Tuning a minibinder against an archaeal reductase

The starting design is a 66-residue minibinder that slots a strand between two strands of its target and rests two helices on the surrounding surface. The target is 5-amino-6-(5-phosphoribosylamino)uracil reductase from a Methanomicrobiales archaeon, possibly just one domain of it. Every structure and binding effect described here is computed, and none is measured.

Target sequence: MLSYKPDAVLVGADTVLAAPVEIPPEQESDRLRRPSEQGETRPWWVIVDSRGRLSSILHFFRRMEYVRDIIVLVSEKTPPEYIRYLEDRDYLFLVAGKERVDLAAAMILLSRDFAVHTLVSDTGGTLNTALLESGLVDELSLVLAPVLSGRTDVLLYRPVGRGTIDLVLKGCGDIGEGYVHLVYEVVK

Starting design: KIKIIIFYLTFPYSKKFENFFNKKLEKKGKKRLSSSKLKYISPDELRYILMRMLLSGDDDDDDDFF

A model of the two together, with the target as the first chain:
Amino acid sequence: MLSYKPDAVLVGADTVLAAPVEIPPEQESDRLRRPSEQGETRPWWVIVDSRGRLSSILHFFRRMEYVRDIIVLVSEKTPPEYIRYLEDRDYLFLVAGKERVDLAAAMILLSRDFAVHTLVSDTGGTLNTALLESGLVDELSLVLAPVLSGRTDVLLYRPVGRGTIDLVLKGCGDIGEGYVHLVYEVVK
Amino acid sequence: KIKIIIFYLTFPYSKKFENFFNKKLEKKGKKRLSSSKLKYISPDELRYILMRMLLSGDDDDDDDFF
């Protein structure tokens, strides 16, 4: 089984908004950036939010002990009141793109400003499709559950005028209980 | 220069997944989580924890996910 340890996890705002959690009241301690630790190994939690929809809920996710802290990706059109919300609470954010987050530009900034070398997208099909269609994805790491649900197959990719994207199998393993882990390199 | 990986689990919401997830915890020497505790962990968080267990070494300095 192939292994890697991400520097960042990428999620979309819709995925965050869809989380089935109760949002507790914000505390004053939630308004401070989490302290950096020497030898820090926890990944950044990178959230794409061009429209600025996560006011009053980010503190819940900032509390997660397994992440370093949150970085919000915004565009030049993201509402100024949302930027103020982020600034007032010492959230890190990066501006990339005019109307919506320019994912390619954002990845350059994450590498440059936060030393992100490996990023894992753990999010819904809309953001994954945007990454795939932009040619940004290097690998697919798929865990297949032993369940038929009418949607057991898959890659959420639809070619846009360019045909198919070839994959090279890098790993395949039975990981127990009928689960299979597949790793593909994306041919660019 | 950044390496970008999509991680995807096809169907994360079932009793079968809970059993699978807990067996992975046990293989790492961790206690099983009760069904009630698993219900308070979002599906995205469970996927992330699974990703870490599959892709990290056997031992991690801060491996308390809860």
């Amino acid at each position: 089984m192939l292994s890697y340890k991400p520097d960042a996890v990428l999620v979309g705002a819709d995925t965050v908004l869809a989380a089935p959690v109760e949002i507790p009241p914000e505390q004053e301690s939630d308004r401070l950036r989490r302290p950096s630790e020497q030898g820090e190994t926890r990944p950044w939690w990178v959230i794409v939010d061009s429209r600025g929809r996560l006011s009053s809920i980010l503190h819940f996710f900032r509390r997660m002990e397994y992440v370093r802290d949150i970085i919000v990706l915004v565009s030049e059109k993201t509402p100024p009141e949302y930027i103020r919300y982020l600034e007032d609470r010492d959230y890190l954010f990066l501006v990339a793109g005019k109307e919506r987050v320019d994912l390619a530009a954002a990845m350059i900034l994450l590498s440059r400003d936060f030393a992100v070398h490996t990023l894992v997208s753990d999010t819904g099909g809309t953001l994954n499709t945007a990454l795939l269609e932009s040619g940004l994805v290097d690998e697919l790491s798929l865990v297949l559950a032993p369940v038929l649900s009418g949607r057991t197959d898959v890659l959420l990719y639809r070619p846009v005028g360019r045909g198919t994207i070839d994959l090279v199998l890098k790993g395949c393993g039975d990981i127990g209980e009928g689960y299979v882990h597949l790793v593909y390199e994306v041919v660019k | 220069k950044i390496k970008i990986i999509i991680f995807y689990l096809t169907f994360p919401y079932s009793k079968k997944f809970e059993n699978f997830f807990n067996k992975k915890l046990e293989k790492k020497g961790k206690k099983r989580l009760s069904s009630s505790k698993l219900k308070y962990i979002s599906p995205d968080e469970l996927r992330y924890i699974l990703m870490r267990m599959l892709l990290s070494g056997d031992d991690d300095d801060d491996d308390d996910f809860f």

The binder's strand, Lys3 to Tyr8, makes backbone hydrogen bonds to target residues 117 to 121 on one side and 138 to 143 on the other. Its first helix lies along the target's Ile175 to Tyr179, while its third reaches the target's Tyr4, Pro43 and Tyr66. Substitutions are always in the binder, and each mutant is built on the current lead and compared with it.

We begin with F20K, in the first helix, where the phenylalanine lies against the target's Ile175, Gly176, Glu177 and Tyr179. F20K is expected to weaken the complex. The mutant cannot be placed reliably on the target, so its contacts are unknown. A charged lysine is probably a poor replacement for a ring that covers this patch.

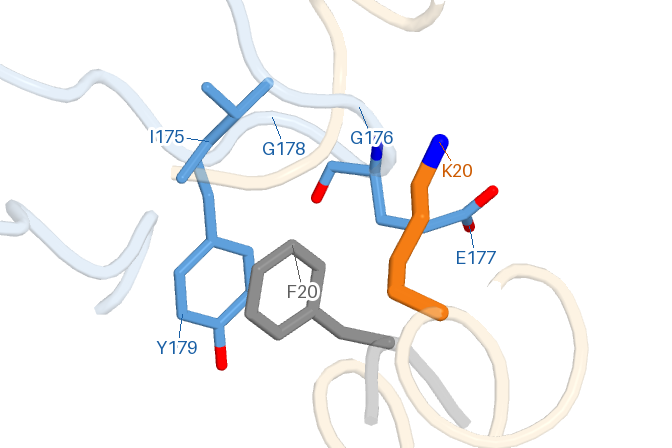
F20K laid onto the starting pose near target residues Ile175 to Tyr179, with the old side chain gray, the new one orange and the target's residues blue. The close-ups each come from a single predicted structure, whose polar contacts are dashed; the text follows the consensus of the predictions, so the two can differ.

L9V/F20M revisits that position and also shortens Leu9, which touches the target's Val143 just past the binder's strand. This mutant is predicted to bind about as tightly as the current lead, which stays. Val9 still reaches Val143, and Met20 covers the same four target residues as the ring. Position 20 seems to need nonpolar bulk, though not necessarily an aromatic group.

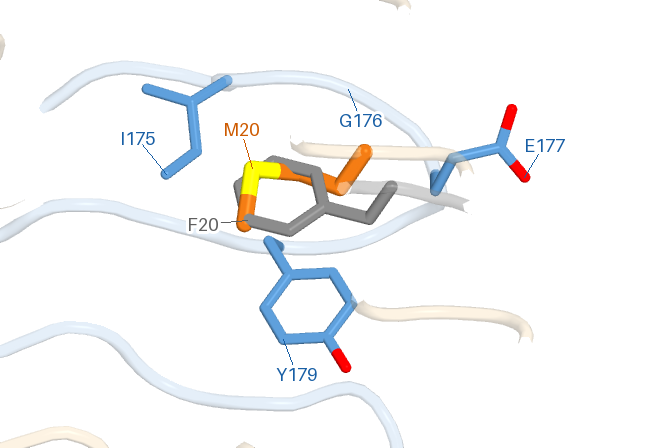
F20M beside the target's Ile175, Gly176, Glu177 and Tyr179.

I5V trims a strand residue that rests on the target's Tyr4, Val120 and Glu139. In the model, contact with the target should persist much as before, and Ile5 stays. Valine keeps those neighbors and both backbone partners, as befits another branched residue comfortable in a strand.

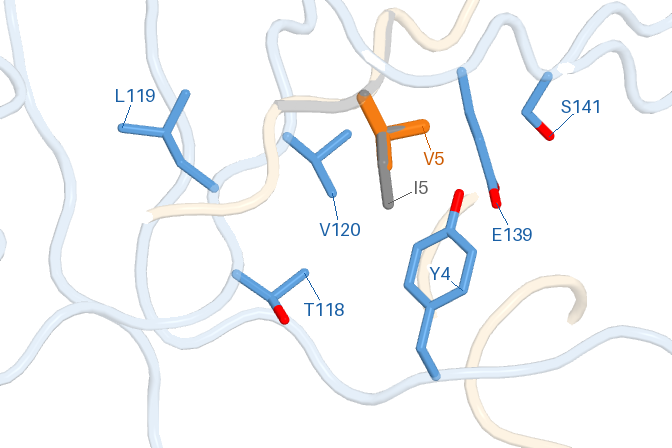
I5V among the target's Tyr4, Leu119, Val120 and Glu139.

F20M/E45R pairs methionine at the Phe20 patch with a charge reversal in the third helix, where Glu45 leans on the target's Tyr66. The pair is expected to strengthen the complex and becomes the current lead. Arg45 keeps Tyr66 and adds a salt bridge to the target's Glu65, while Met20 holds its patch. The bridge is a plausible explanation, although neither substitution is tested alone.

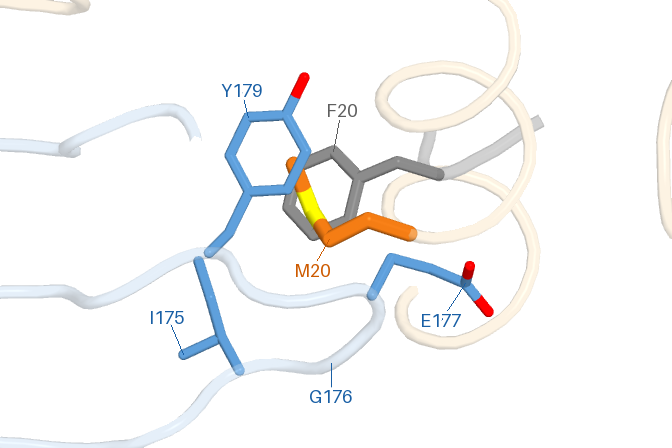
F20M against the target's Ile175, Gly176, Glu177 and Tyr179.

F17K/Y48M replaces two rings: Phe17 contacts the target's Tyr179, and Tyr48 sits on its Val9, Pro43 and Tyr66. The mutant is predicted to bind more loosely and is dropped. Lys17 still touches Tyr179 but loses a backbone hydrogen bond to it, and Met48 leaves its three neighbors, only grazing the target's Asp122. The binder shifts, suggesting that one or both rings help seat the helices.

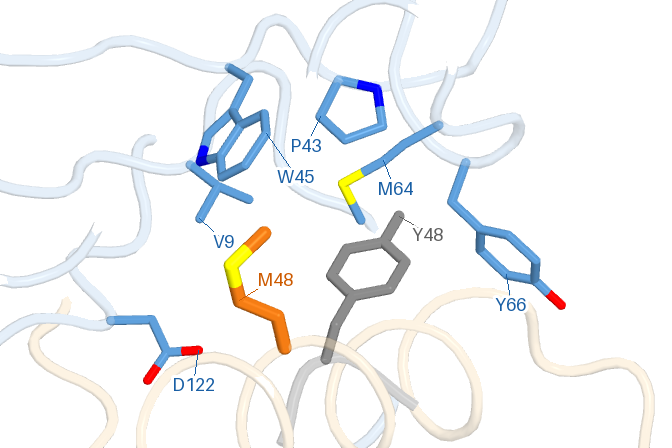
Y48M near the target's Val9, Pro43, Tyr66 and Asp122.

R52E reverses a positive charge in the third helix that sits close to the target's positive Lys5. With it, the modelled contact should weaken, so Arg52 stays. Glu52 does form a salt bridge with Lys5, and the contacts do not explain the loss. An attractive charge pair is no guarantee of a better design.

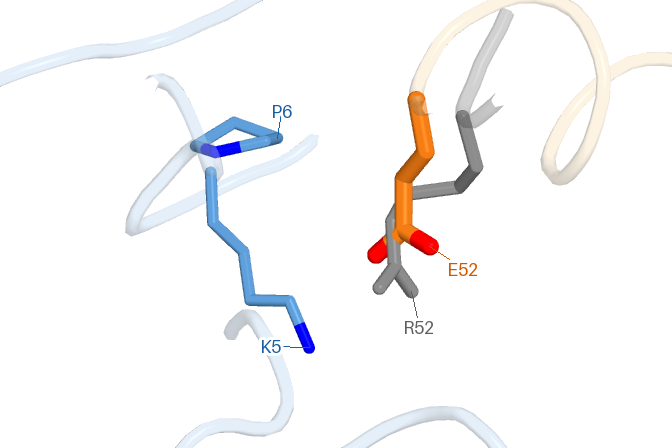
R52E beside the target's Lys5 and Pro6.

D44M changes a third-helix aspartate that only brushes the target's Ala19. It is expected to strengthen the complex and joins the current lead. Met44 reaches the target's Phe61. The likely benefit is that a flexible, nonpolar side chain can settle against an aromatic surface that a short, charged one leaves unused.

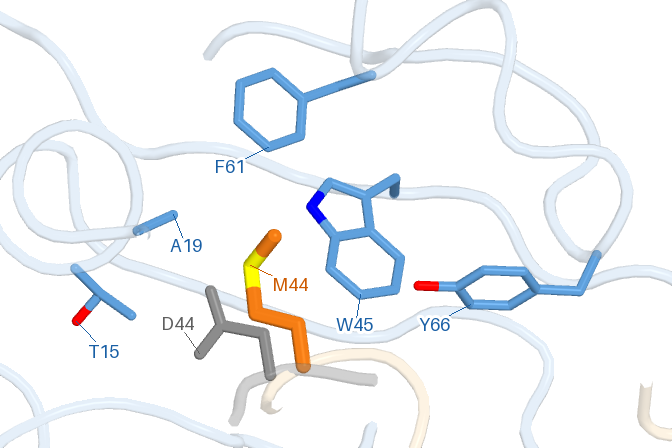
D44M near the target's Ala19, Trp45, Phe61 and Tyr66.

K16R alters a first-helix lysine in faint contact with the target's Pro146, Glu177 and Tyr179. Predicted binding is about the same, and the substitution is not kept. Arginine lies more closely against all three and hydrogen bonds to the Pro146 backbone, without an evident payoff.

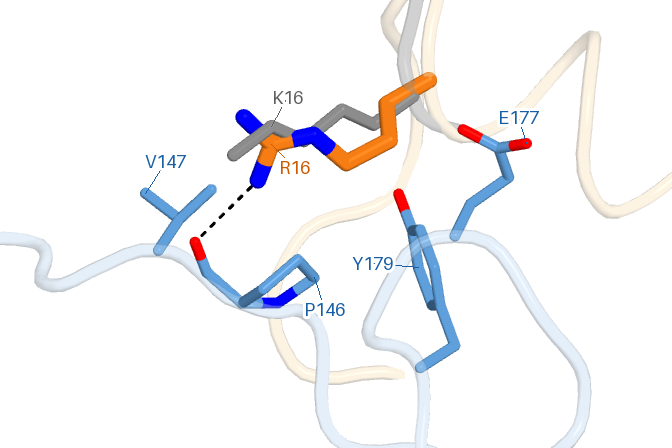
K16R near the target's Pro146, Glu177 and Tyr179.

K24Q/D64N removes two charges. Lys24, in the first helix, skims the target's Ile175, and Asp64, in the binder's tail, has no lasting target contact. The modelled contact should strengthen, and both substitutions enter the current lead. Gln24 rests on Ile175 and hydrogen bonds to its backbone, while Asn64 remains unengaged. The glutamine offers the more visible explanation, but the two effects cannot be separated.

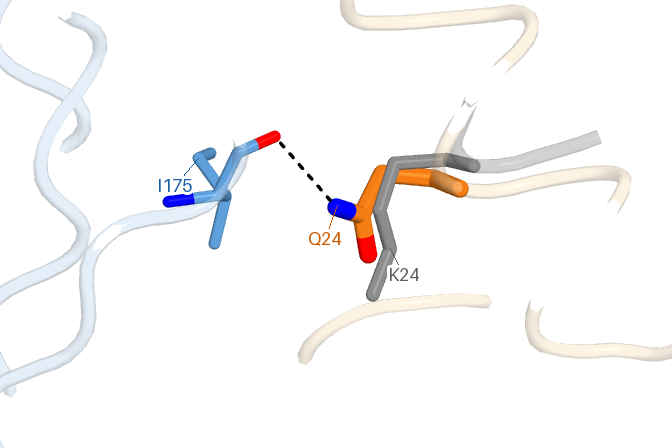
K24Q beside the target's Ile175.

Q24L/L54E/D60I changes that glutamine, along with Leu54, which lies on the target's Ile175 and His181, and Asp60, a tail residue with no stable partner. The trio is expected to weaken the complex and is set aside. Leu24 cannot make the glutamine's hydrogen bond, Glu54 gains one to His181 but brings a charge against Ile175, and Ile60 finds no partner. Either change near Ile175 could be costly, and the tail may matter too.

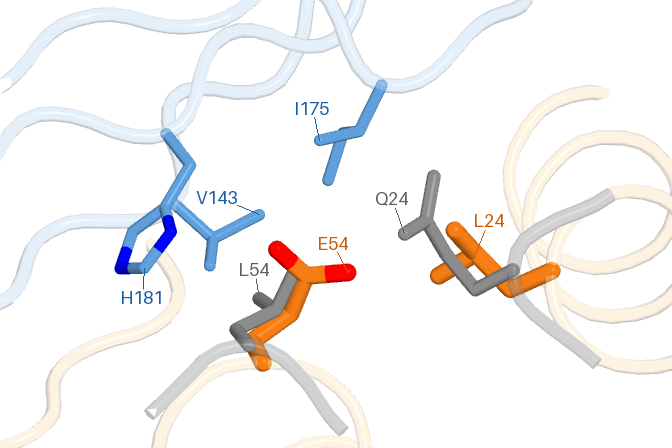
L54E and Q24L around the target's Val143, Ile175 and His181.

T10E replaces a loop threonine that hydrogen bonds to the backbone of the target's Val143 and Ala145 and touches Leu144. The mutant is predicted to bind much like the current lead, which stays. Glu10 gives up those contacts and only grazes the target's Ala145 and Arg151, so the threonine's bonds appear dispensable.

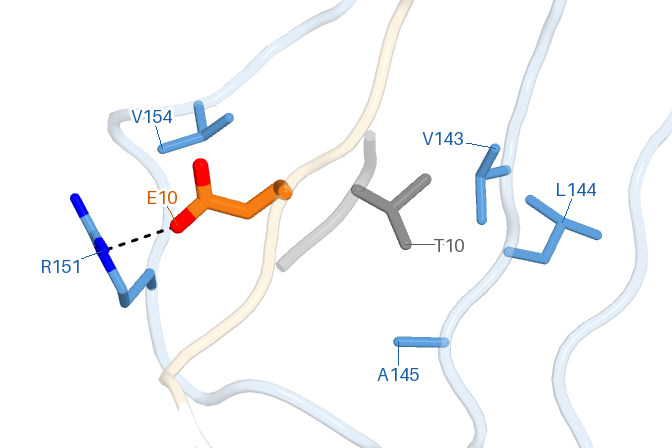
T10E near the target's Val143, Leu144, Ala145 and Arg151.

Y8F removes the hydroxyl from a strand residue that touches the target's Leu156 and pairs with Ser141 and Val143 through its backbone. The modelled contact should hold roughly steady, and Tyr8 stays. Phe8 preserves the pairing and lies on the target's Val154, Leu155 and Leu156, suggesting that the hydroxyl adds little.

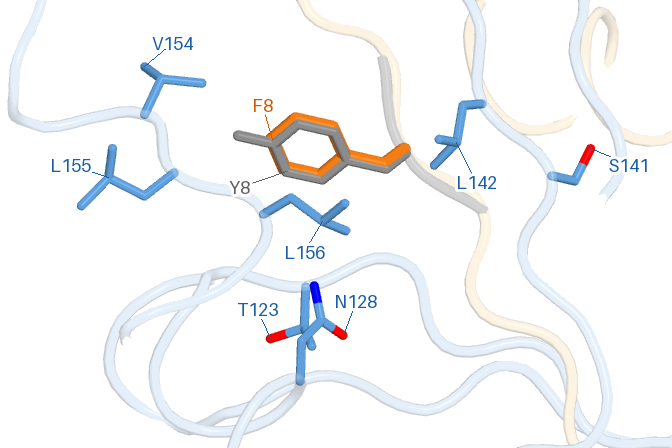
Y8F beside the target's Ser141, Val154, Leu155 and Leu156.

F7L/K16L changes Phe7, whose ring sits on the target's Ser141 and Val143, and the lightly engaged Lys16. It is expected to weaken the complex and is dropped. Leu7 keeps its backbone bond to the target's Ser121 but loses both side-chain contacts, while Leu16 is as marginal as the lysine. The missing ring is the likelier cause, though it is not isolated.

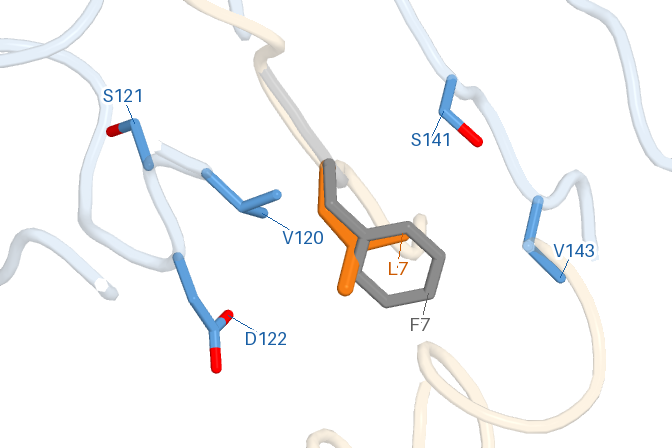
F7L near the target's Ser121, Ser141 and Val143.

K16R/K23I retries arginine near the target's Pro146 and replaces Lys23, which forms a salt bridge with the target's Glu177. Predicted binding is about level, and neither is adopted. Arg16 again bonds to the Pro146 backbone, while Ile23 loses the bridge and hardly touches the target. Either the bridge is worth little or the changes offset each other.

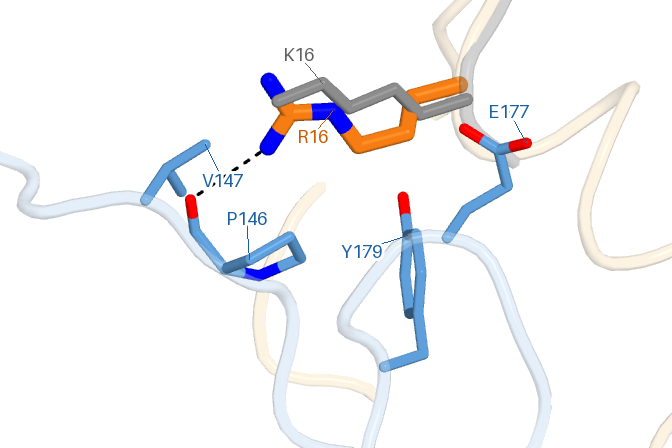
K16R beside the target's Pro146, Val147, Glu177 and Tyr179.

T10E/P12F/K30Y again replaces the threonine beside the target's Val143 to Ala145, now with two loop residues that have no regular target contact. The modelled contact should strengthen, and all three join the current lead. Glu10 now hydrogen bonds to the target's Ser149 and leans on Arg151, Phe12 just brushes the target's Tyr179, and Tyr30 has no steady partner. Since T10E alone changed little, the gain seems to need at least one companion. Replacing the rigid proline may let the loop settle differently.

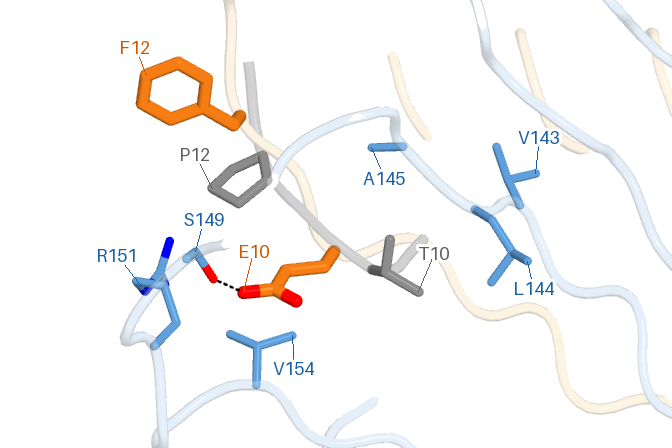
T10E and P12F near the target's Val143, Ala145, Ser149 and Arg151.

Y8F/K16R combines two familiar substitutions. By now Tyr8 touches the target's Leu142, Leu155 and Leu156, and Lys16 rests on its Glu177. The pair is expected to leave the complex about as strong, and is not kept. Phe8 trades Leu142 for the target's Val154, and Arg16 finds the Pro146 backbone, with as little effect together as apart.

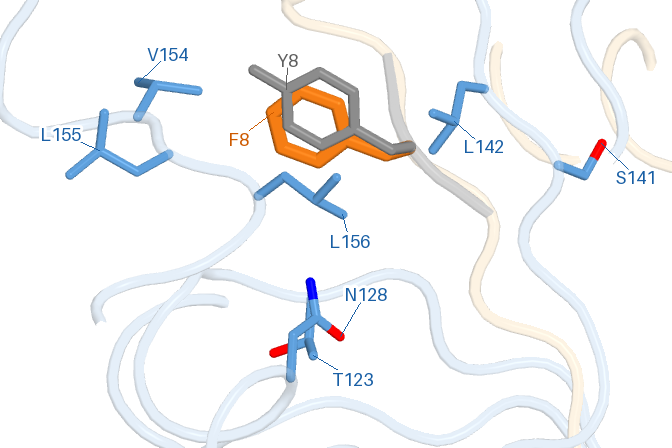
Y8F among the target's Leu142, Val154, Leu155 and Leu156.

L9F/F17R/R47L changes Leu9 on the target's Val143, Phe17 on its Tyr179, and Arg47, which forms a salt bridge with its Asp122. This mutant is predicted to bind far more loosely and is discarded. Phe9 extends to Tyr179, Arg17 keeps only faint contacts, Leu47 loses hold of the target, and the binder shifts. Crowding at position 9, the lost ring and the broken bridge could all contribute. Both mutants with a positive charge at position 17 shift and fare worse, though both carry other changes.

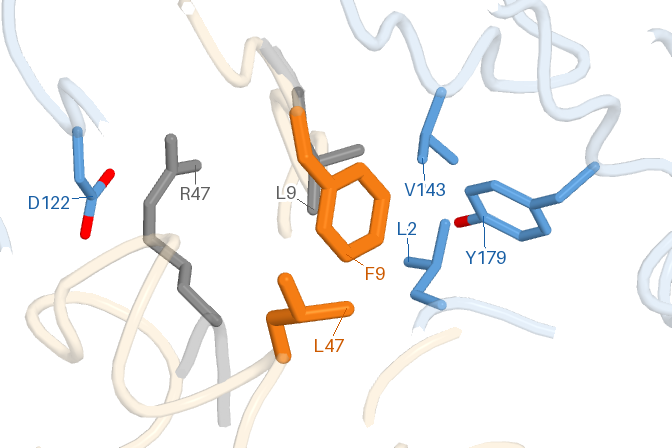
L9F and R47L near the target's Asp122, Val143 and Tyr179.

S56T/G57P alters the loop after the third helix, where Ser56 brushes the target's Ser3 and Tyr4 and Gly57 grazes Ser3. The modelled contact should stay about the same, and the current lead stands. Pro57 settles on Tyr4 while Thr56 remains peripheral, so this edge appears tolerant.

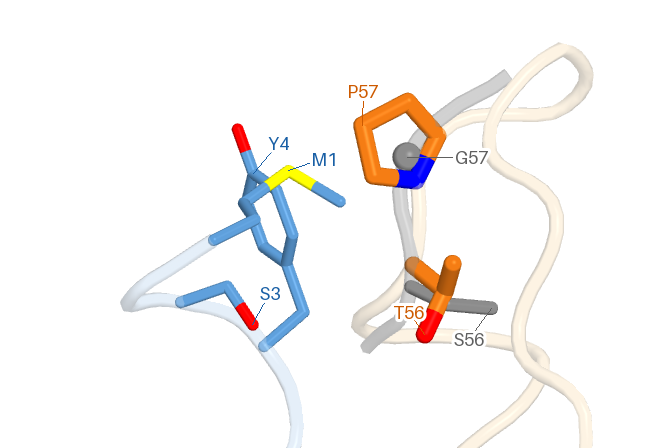
S56T and G57P beside the target's Met1, Ser3 and Tyr4.

The best design overall carries T10E/P12F/F20M/K24Q/K30Y/D44M/E45R/D64N. It is predicted to bind far better than the starting design, with a confidently modelled interface.

Final design: KIKIIIFYLEFFYSKKFENMFNKQLEKKGYKRLSSSKLKYISPMRLRYILMRMLLSGDDDDDDNFF

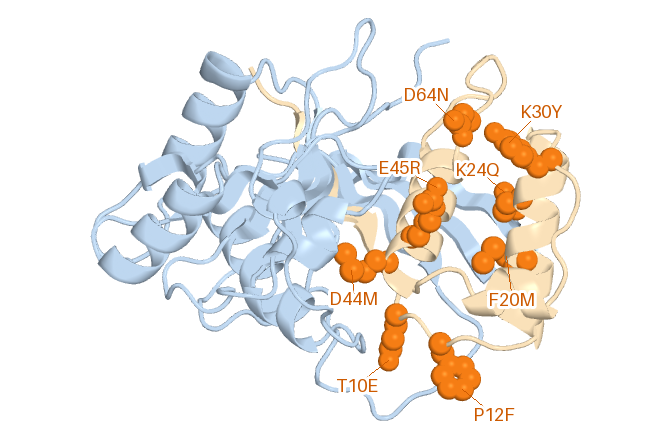
The final complex, with the target pale blue, the binder pale orange and the side chains that differ from the start as orange spheres.

For this target, the predictions favor a binder strand that pairs on both sides, with nonpolar Ile4 and Ile6 against the target's Met107, Leu119, Leu132 and Val137. Binder position 5 accepts isoleucine or valine, position 7 seems to prefer a ring over the target's Val143, and position 8 takes tyrosine or phenylalanine. In the first helix, they favor phenylalanine or methionine at 20, probably a ring at 17 against the target's Tyr179, and probably glutamine at 24 to bond with the target's Ile175 backbone.

In the third helix, the clearest predicted gain is methionine at 44, which in the final design meets the target's Trp45, Phe61 and Met64. Arg45, Arg47, Tyr48 and Leu54 look worth keeping, as does the binder's loop with Glu10 and Phe12 together with Tyr30, though that evidence comes from combined substitutions. The predictions argue against lysine at 20 and glutamate at 52 and, less certainly, against a positive charge at 17, smaller side chains at 7 and 48, and removing the salt bridge to the target's Asp122.